The site on this cupin domain-containing protein from Sphaerochaeta poses a mixed chemical problem. It consists mostly of beta strands, where isoleucine, valine and leucine lie among serines, threonine and charged residues. A nanobody has to cover the nonpolar side chains while still satisfying the polar groups and backbone between them.

Target sequence: MNKLNYDDTTEITMAPGVSRRVLSHTPELMLVEVTFASGAIVPVHSHPHQQISYIKAGRFSFTNKGESEEAGPGDSLAFASNVEHGVSCLEDGVVLDCFTPAREDFL

Starting nanobody sequence: EVQLVESGGGLVQPGGSLRLSCTASGMISSFYIMGWYRQAPGNQRELAATIISDGNTYYADSVKGRFTISRDKNTVYLQMNSLKPEDTAVYYCHLNIAEDFYSSTEYWGQGTQVTVSS

Structure prediction before any mutation:
Amino acid sequence: MNKLNYDDTTEITMAPGVSRRVLSHTPELMLVEVTFASGAIVPVHSHPHQQISYIKAGRFSFTNKGESEEAGPGDSLAFASNVEHGVSCLEDGVVLDCFTPAREDFL
Amino acid sequence: EVQLVESGGGLVQPGGSLRLSCTASGMISSFYIMGWYRQAPGNQRELAATIISDGNTYYADSVKGRFTISRDKNTVYLQMNSLKPEDTAVYYCHLNIAEDFYSSTEYWGQGTQVTVSS
């Protein structure tokens, strides 16, 4: 068991009002906390990693294939490999992203 | 370079109406969020209403049913009806717009005072 203390993680700014913290990870799994301010966006993008996004707090609009879905606390979304997606933050919030394999570009 | 031009504030009695406008000059993008935040003295800036590039709108609970956000090209409007004293604040136009594949730029207007007073 390898516990990571939250206070030992590093916050990295991704874009205006968007920051991430890489949490526990192995080569095959990575958990990332992404913190959003209201009005922040992550433009439509894709990556080979599969992703599950869990909404810990706040309210978001997720865009996939030209369609959008609102998501709030307790909701989750799954994105297969190379699926394009974007995010708009409506209320200050936190999203937990799980990736497989780990996002080496975050390390 | 994007510039935000705001207008429409003022003094109004409770139950009255105002319409704010904000034009984003020089904006070209298919992915953005644009809308209005407000800040009363001593409080943090909070979202009032916003519109996303796909046309979907979102409202804070405190203004639902009274405020309507709409968009015509690069101008957004906030129609504020049934105004209450607690709506008194400086209203800031906000734009966050995608630049390239993975970057965005945030813009704030200078603010427009709205005062609701009997």
């Amino acid at each position: 068991m390898n516990k990571l203390n939250y206070d030992d993680t590093t916050e990295i700014t991704m874009a205006p009002g968007v920051s991430r913290r890489v949490l526990s990870h192995t080569p095959e799994l990575m958990l990332v906390e992404v913190t959003f301010a209201s009005g922040a966006i992550v433009p439509v993008h894709s990556h080979p990693h599969q992703q599950i996004s869990y909404i810990k707090a706040g309210r978001f609009s997720f865009t996939n294939k030209g369609e959008s879905e609102e998501a709030g606390p307790g909701d989750s979304l799954a994105f297969a490999s190379n699926v394009e997606h974007g995010v708009s933050c409506l209320e200050d919030g936190v999203v937990l992203d799980c990736f497989t394999p780990a996002r080496e570009d975050f390390l | 370079e994007v510039q935000l031009v705001e207008s429409g504030g003022g003094l109004v009695q409770p139950g009255g109406s105002l319409r704010l406008s904000c034009t984003a000059s020089g904006m070209i993008s298919s992915f953005y969020i644009m809308g209005w935040y407000r800040q009363a003295p001593g409080n943090q800036r909070e979202l009032a209403a916003t519109i996303i590039s796909d046309g979907n709108t979102y409202y804070a609970d405190s203004v639902k049913g009274r405020f309507t956000i709409s968009r015509d090209k690069n101008t957004v409007y906030l129609q504020m009806n049934s105004l209450k004293p607690e709506d008194t604040a400086v209203y800031y136009c906000h734009l966050n717009i995608a630049e390239d594949f993975y970057s965005s730029t945030e813009y704030w207007g200078q603010g427009t005072q709205v005062t609701v007073s009997s």

All structures and binding outcomes here come from computation, and none has been measured. Residues are numbered sequentially along each chain, not by an antibody scheme.

In the starting model, the binder's CDR1 residues F31 and I33 lie against target I41, with F31 also reaching P43, V44 and G86. Binder Y37, in the framework, and N96, in CDR3, hydrogen bond to the backbone of target G39. From CDR2, D54 bonds to target S68, while Y58 rests on target R59 and L90 and bonds to E91. Each variant is compared with the working design, the best one up to that point.

F101S, in CDR3, is predicted to be beneficial. The phenylalanine only grazes target P43 and V44, and the serine grazes the same pair and H45, while binder I52 settles against target L90. A large nonpolar ring with so little to cover may be a liability, though the contacts offer no firm explanation. The edit enters the working design.

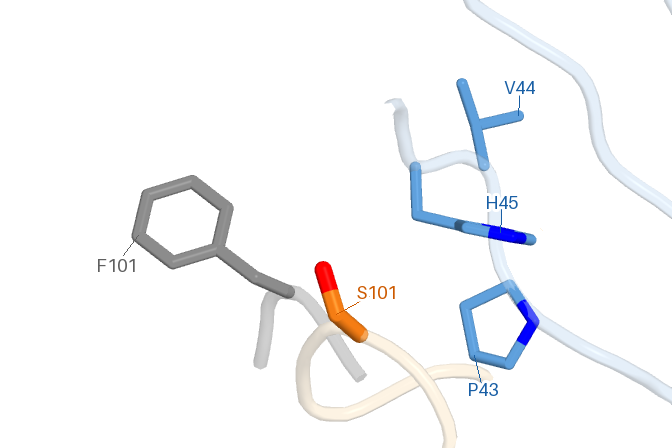
F101S beside target P43, V44 and H45, with the old side chain gray, the new one orange and target residues blue. Only one of the repeated predictions is pictured each time, with dashes for its possible hydrogen bonds; a bond that most other predictions lack is treated as absent in the text.

T50F, in CDR2, is predicted to be severely damaging. The threonine makes only glancing contact with target L90, and with phenylalanine there the model finds no reliable binding arrangement. The ring may be too large for the space, but there are no dependable contacts to confirm that. T50 stays.

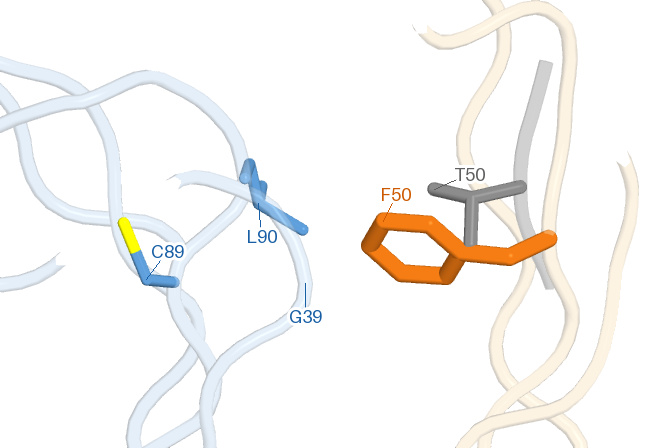
T50F with target G39, C89 and L90.

S103Y, in CDR3, is predicted to be neutral. Serine and tyrosine both just brush target P43, so the added ring finds no new surface, and binder I52 comes away from target L90. The working design keeps its serine.

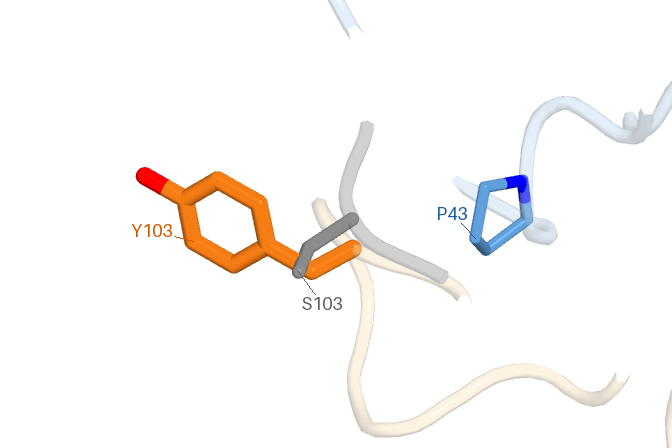
S103Y with target P43.

With D54W in CDR2, predicted affinity is lower. The aspartate's hydrogen bond to target S68 gives way to tryptophan packing on T63 and G66. Binder F31 gains target V42, and binder I52 loses target L90. The new packing apparently does not repay the loss of a polar partner for the serine, and D54 is retained.

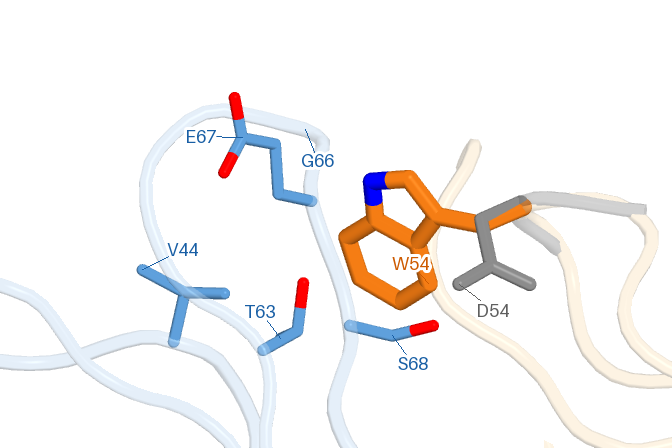
D54W with target T63, G66, E67 and S68.

I33M, in CDR1, is predicted to be advantageous. Methionine keeps the isoleucine's contacts with target G39 and I41 and extends to S88. In CDR2, D54 and N56 gain hydrogen bonds to the backbone of target S68, and Y58 gains one to target S61. Some contacts go, including binder Y37's bond to the backbone of target S38 and binder Y58's packing on target R59. A longer, flexible, unbranched side chain may let the binder seat better across the strands. M33 is carried forward.

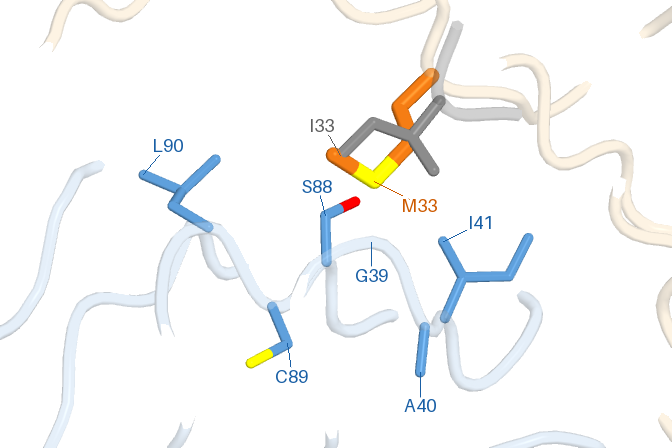
I33M with target G39, I41, S88 and L90.

The CDR2 pair T50A/Y59F is predicted to be strongly deleterious. Alanine gives up the threonine's faint contact with target L90, and the phenylalanine only skims target R59, where the tyrosine had no steady partner. Despite a few gains elsewhere, binder M33 loses its packing on target I41, F31 on target T63 and Y37 on target S38. That suggests a disturbed fit, but the cost cannot be assigned to either edit, and both are dropped.

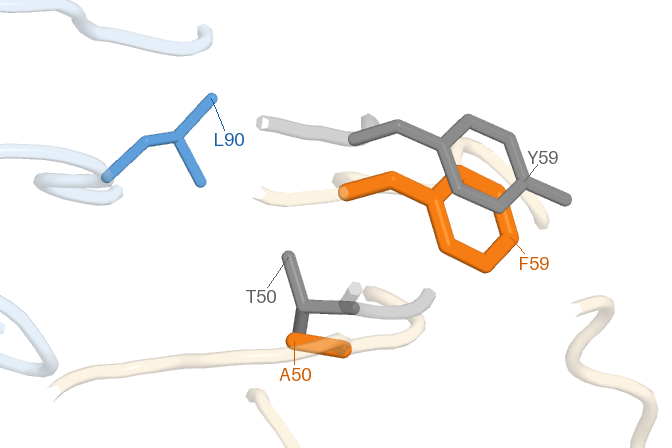
T50A/Y59F with target L90.

Y102L, in CDR3, makes predicted affinity much lower. The tyrosine, which lay on target H45 in the starting model, only skims target M14 in the working design. The leucine packs on target F106 in a changed binding pose. So light a contact does not account for the size of the loss, and the tyrosine may instead help shape its own loop. Y102 remains.

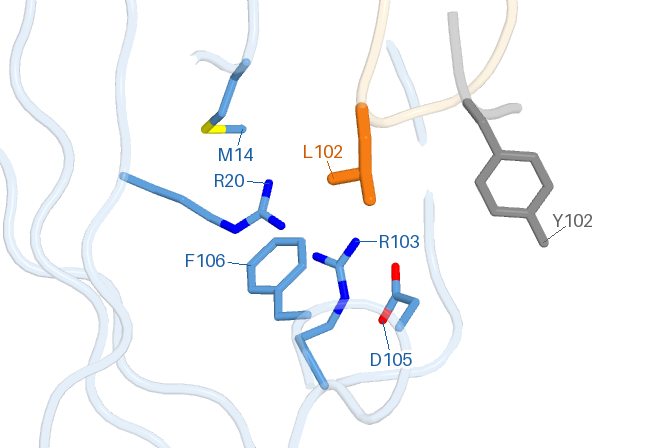
Y102L with target M14, R103, D105 and F106, the old binder laid onto the new pose.

F31Q, in CDR1, is predicted to be harmful. The phenylalanine spreads over target I41, P43, V44, T63 and G86. Glutamine packs only on P43 and forms a hydrogen bond to the backbone of V44, while binder D54 and N56 lose their bonds to the backbone of target S68. A polar amide seems a poor substitute for a broad ring on this largely nonpolar patch, so F31 is kept.

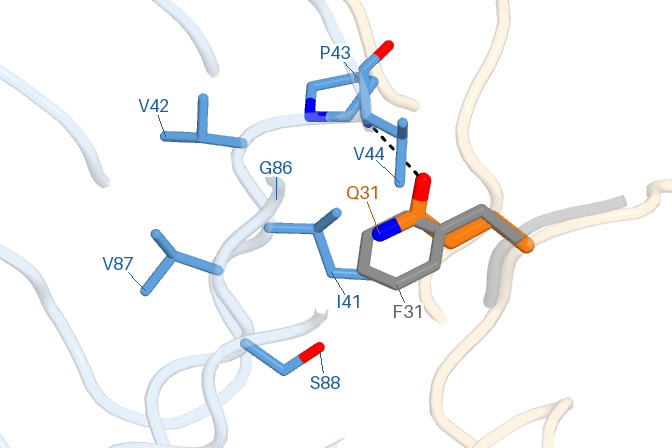
F31Q with target I41, P43, V44 and G86.

T50L/H94Y, spanning CDR2 and CDR3, is predicted to be very harmful. Leucine packs on target L90 more fully than threonine, and tyrosine preserves the histidine's packing and backbone hydrogen bond at target G39. Binder L47 and Y102 gain target E91 and H45 respectively, while F31 loses target G86. These contacts do not explain the decline or separate the two edits. Neither is adopted.

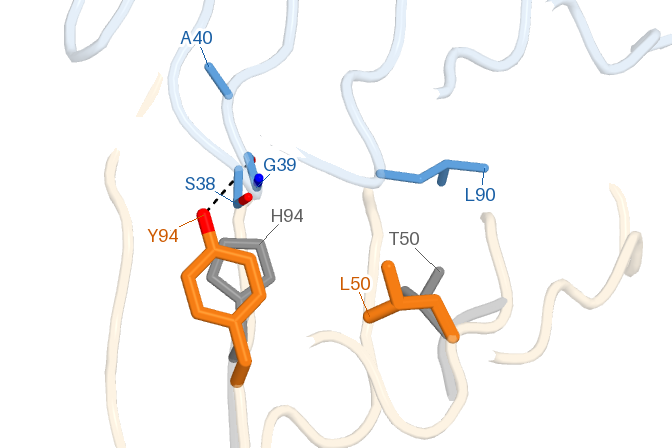
T50L/H94Y with target S38, G39, A40 and L90.

For S104K, in CDR3, predicted affinity is far lower. The serine sits against target I41, and the lysine variant yields no trustworthy model of the complex. A long, charged side chain is plausibly hard to accommodate against that nonpolar residue. The serine stays.

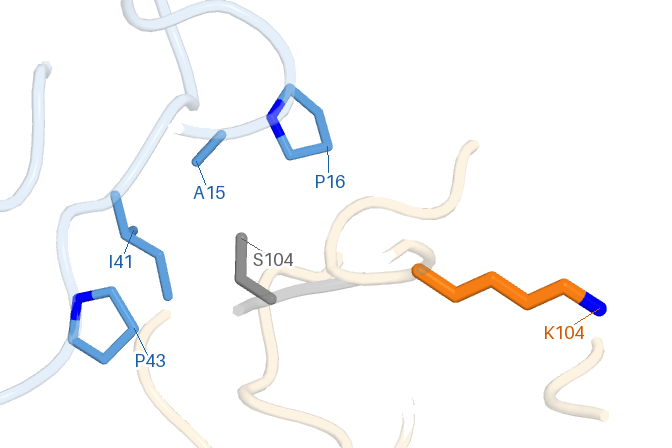
S104K with target P16, I41 and P43, the variant laid onto the earlier design's pose.

S103A is predicted to be harmless. Alanine grazes target P43 just as serine does. Together with the tyrosine result, this suggests that neither size nor the hydroxyl matters much at this peripheral CDR3 position. The working design is unchanged.

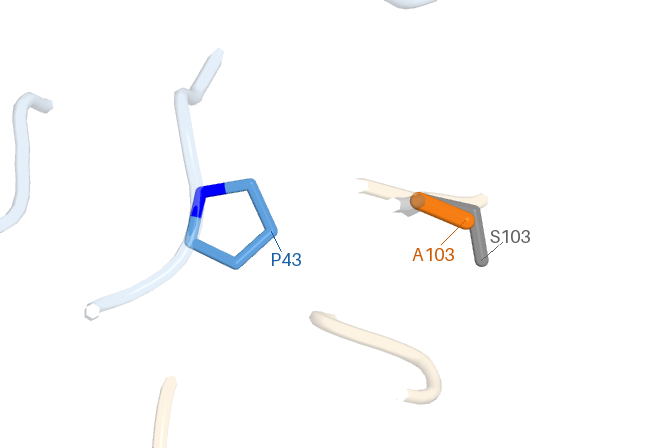
S103A with target P43.

M33L/D54N, in CDR1 and CDR2, is predicted to be deleterious. Leucine covers target G39 and I41 but does not reach S88. Asparagine keeps a hydrogen bond to target S68 but lacks the aspartate's bond to its backbone, which binder N56 also loses. Binder Y58 shifts from target S61 to R59 and E91. The pattern undoes much of what arrived with M33, although the shorter reach and the lost charge could each contribute. Both edits are discarded.

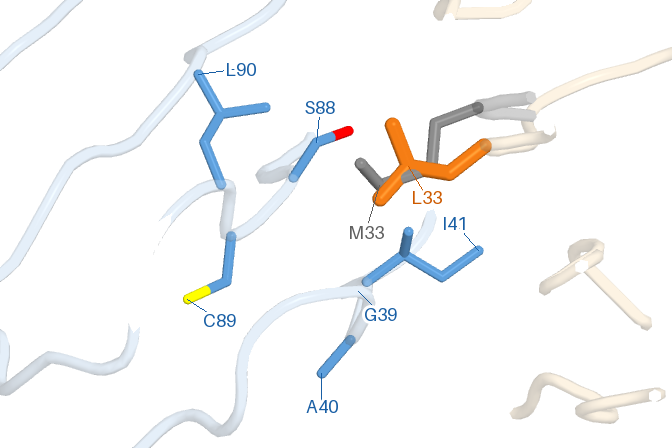
M33L, one edit of the pair, with target G39, I41, S88 and L90.

With N56F/D100N, in CDR2 and CDR3, predicted affinity is higher. Position 56 trades a hydrogen bond to the backbone of target S68 for ring packing across S61, S68 and E70. Binder D54 gains target E67, and Y58 leaves target S61 to pack on R59 and bond to E91. Position 100 just brushes target P43 before and after. A ring can lie on the carbon atoms of polar side chains, which may explain the gain, but removing a negative charge could also help, and no variant separates the two. Both join the working design.

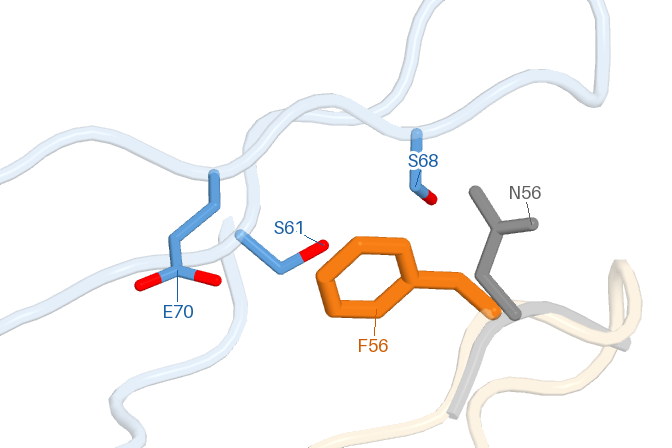
N56F, one edit of the pair, with target S61, S68 and E70.

F31Q, tried on this updated design, is predicted to be damaging. Glutamine again reduces the ring's broad coverage to packing on target P43 and a bond to the backbone of V44. Binder D54 loses target E67 and the backbone of S68, and gains such as binder F56 on target L90 evidently do not compensate. The repeat supports a need for nonpolar bulk here, and F31 stays.

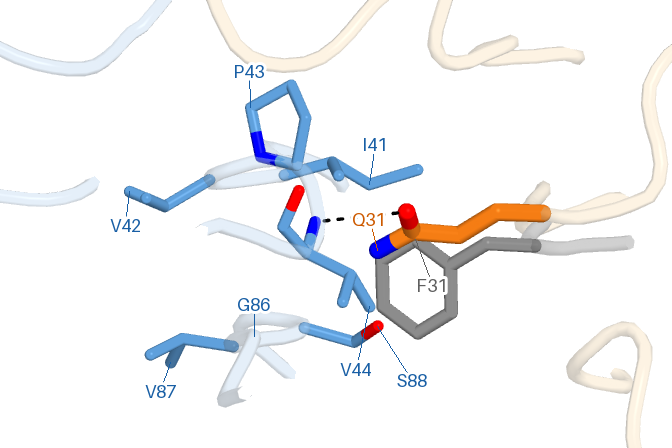
F31Q in the updated design, with target I41, P43, V44 and G86.

F31Q/I52L, in CDR1 and CDR2, also gives lower predicted affinity. The glutamine behaves as before, while leucine packs on target S88, one of several residues the isoleucine only skims. Binder H94 loses its bond to the backbone of target G39, and binder S104 leaves target I41. Since F31Q is unfavorable alone, the result shows only that I52L does not rescue it. The pair is set aside.

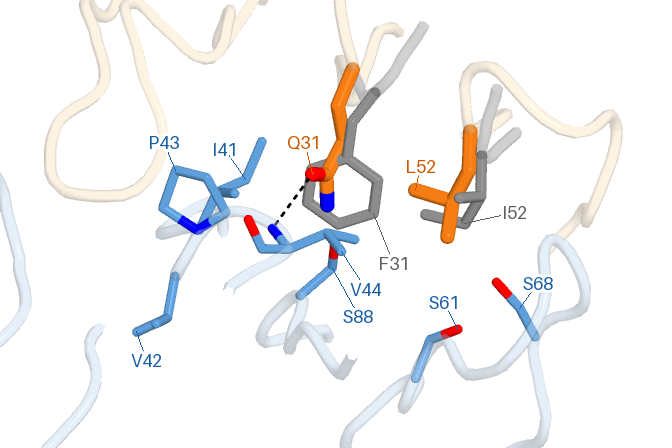
F31Q/I52L with target I41, P43, V44, S61, S68 and S88.

S104T, in CDR3, is predicted to be tolerated. Threonine keeps the contact with target I41 and adds P43, while binder H94 loses its bond to the backbone of target G39. Set beside the lysine result, this suggests that a small, uncharged residue suits the position. With no net gain, S104 is retained.

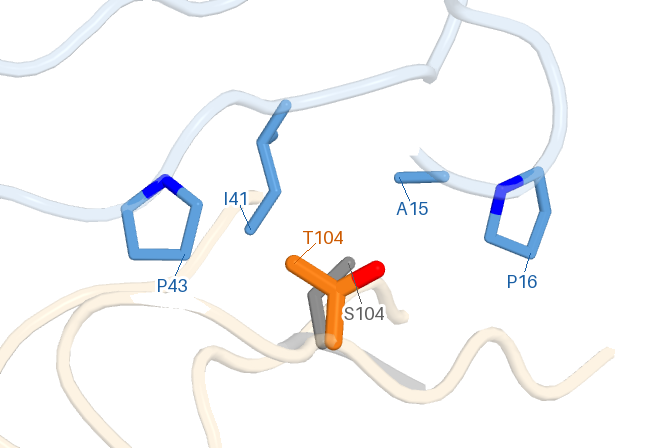
S104T with target P16, I41 and P43.

Y102E, in CDR3, is predicted to be highly deleterious. The tyrosine now only grazes target P43, yet with glutamate the model settles on no credible complex. Both a nonpolar and a charged replacement fare badly, which would fit a structural role for the tyrosine that its target contacts do not reveal. It is kept.

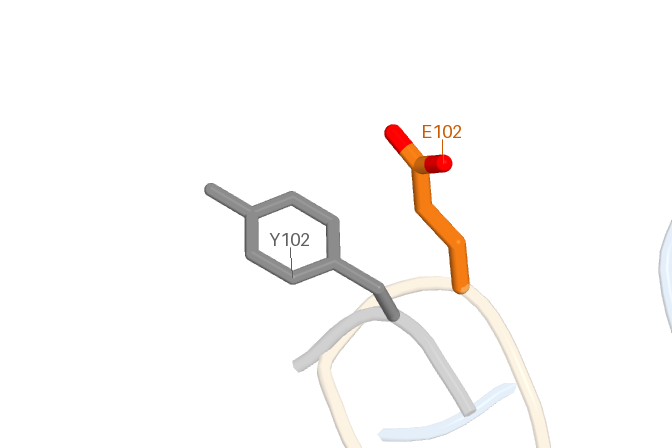
Y102E, with no target residue close enough to be drawn.

The best design overall carries I33M/N56F/D100N/F101S. Its predicted affinity is much higher than that of the starting nanobody, and its interface is modelled with confidence.

Final nanobody sequence: EVQLVESGGGLVQPGGSLRLSCTASGMISSFYMMGWYRQAPGNQRELAATIISDGFTYYADSVKGRFTISRDKNTVYLQMNSLKPEDTAVYYCHLNIAENSYSSTEYWGQGTQVTVSS

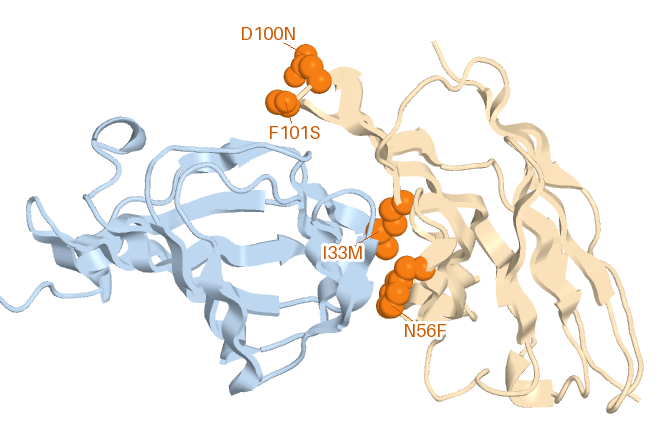
The whole final complex, with the target pale blue, the binder pale orange and the side chains that differ from the start as orange spheres.

The predictions favor a binder that covers the nonpolar patch around target I41, P43 and V44 with an aromatic ring at position 31, and places a flexible methionine at 33 against target G39, I41 and, in the final model, L90. Binder Y37, H94 and N96 supply hydrogen bonds to the backbone of target G39, though none was edited alone. On the CDR2 side, the favored arrangement has aspartate at 54 bonding to target S68, phenylalanine at 56 lying across target S61, S68 and E70, and tyrosine at 58 covering target R59 and L90 while bonding to E91. The support for F56 is shared with N100.

In CDR3, the predictions favor serine at 101, which in the final model bonds to the backbone of target V44, along with tyrosine at 102 and serine or threonine at 104. Position 103 is permissive. The edits to avoid are glutamine at 31, tryptophan at 54, lysine at 104, and leucine or glutamate at 102. Threonine is the safest choice at 50, where every variant with a replacement fares much worse, although only phenylalanine was tried alone. As positions 50 and 102 suggest, a residue that hardly meets this target is not necessarily free to change.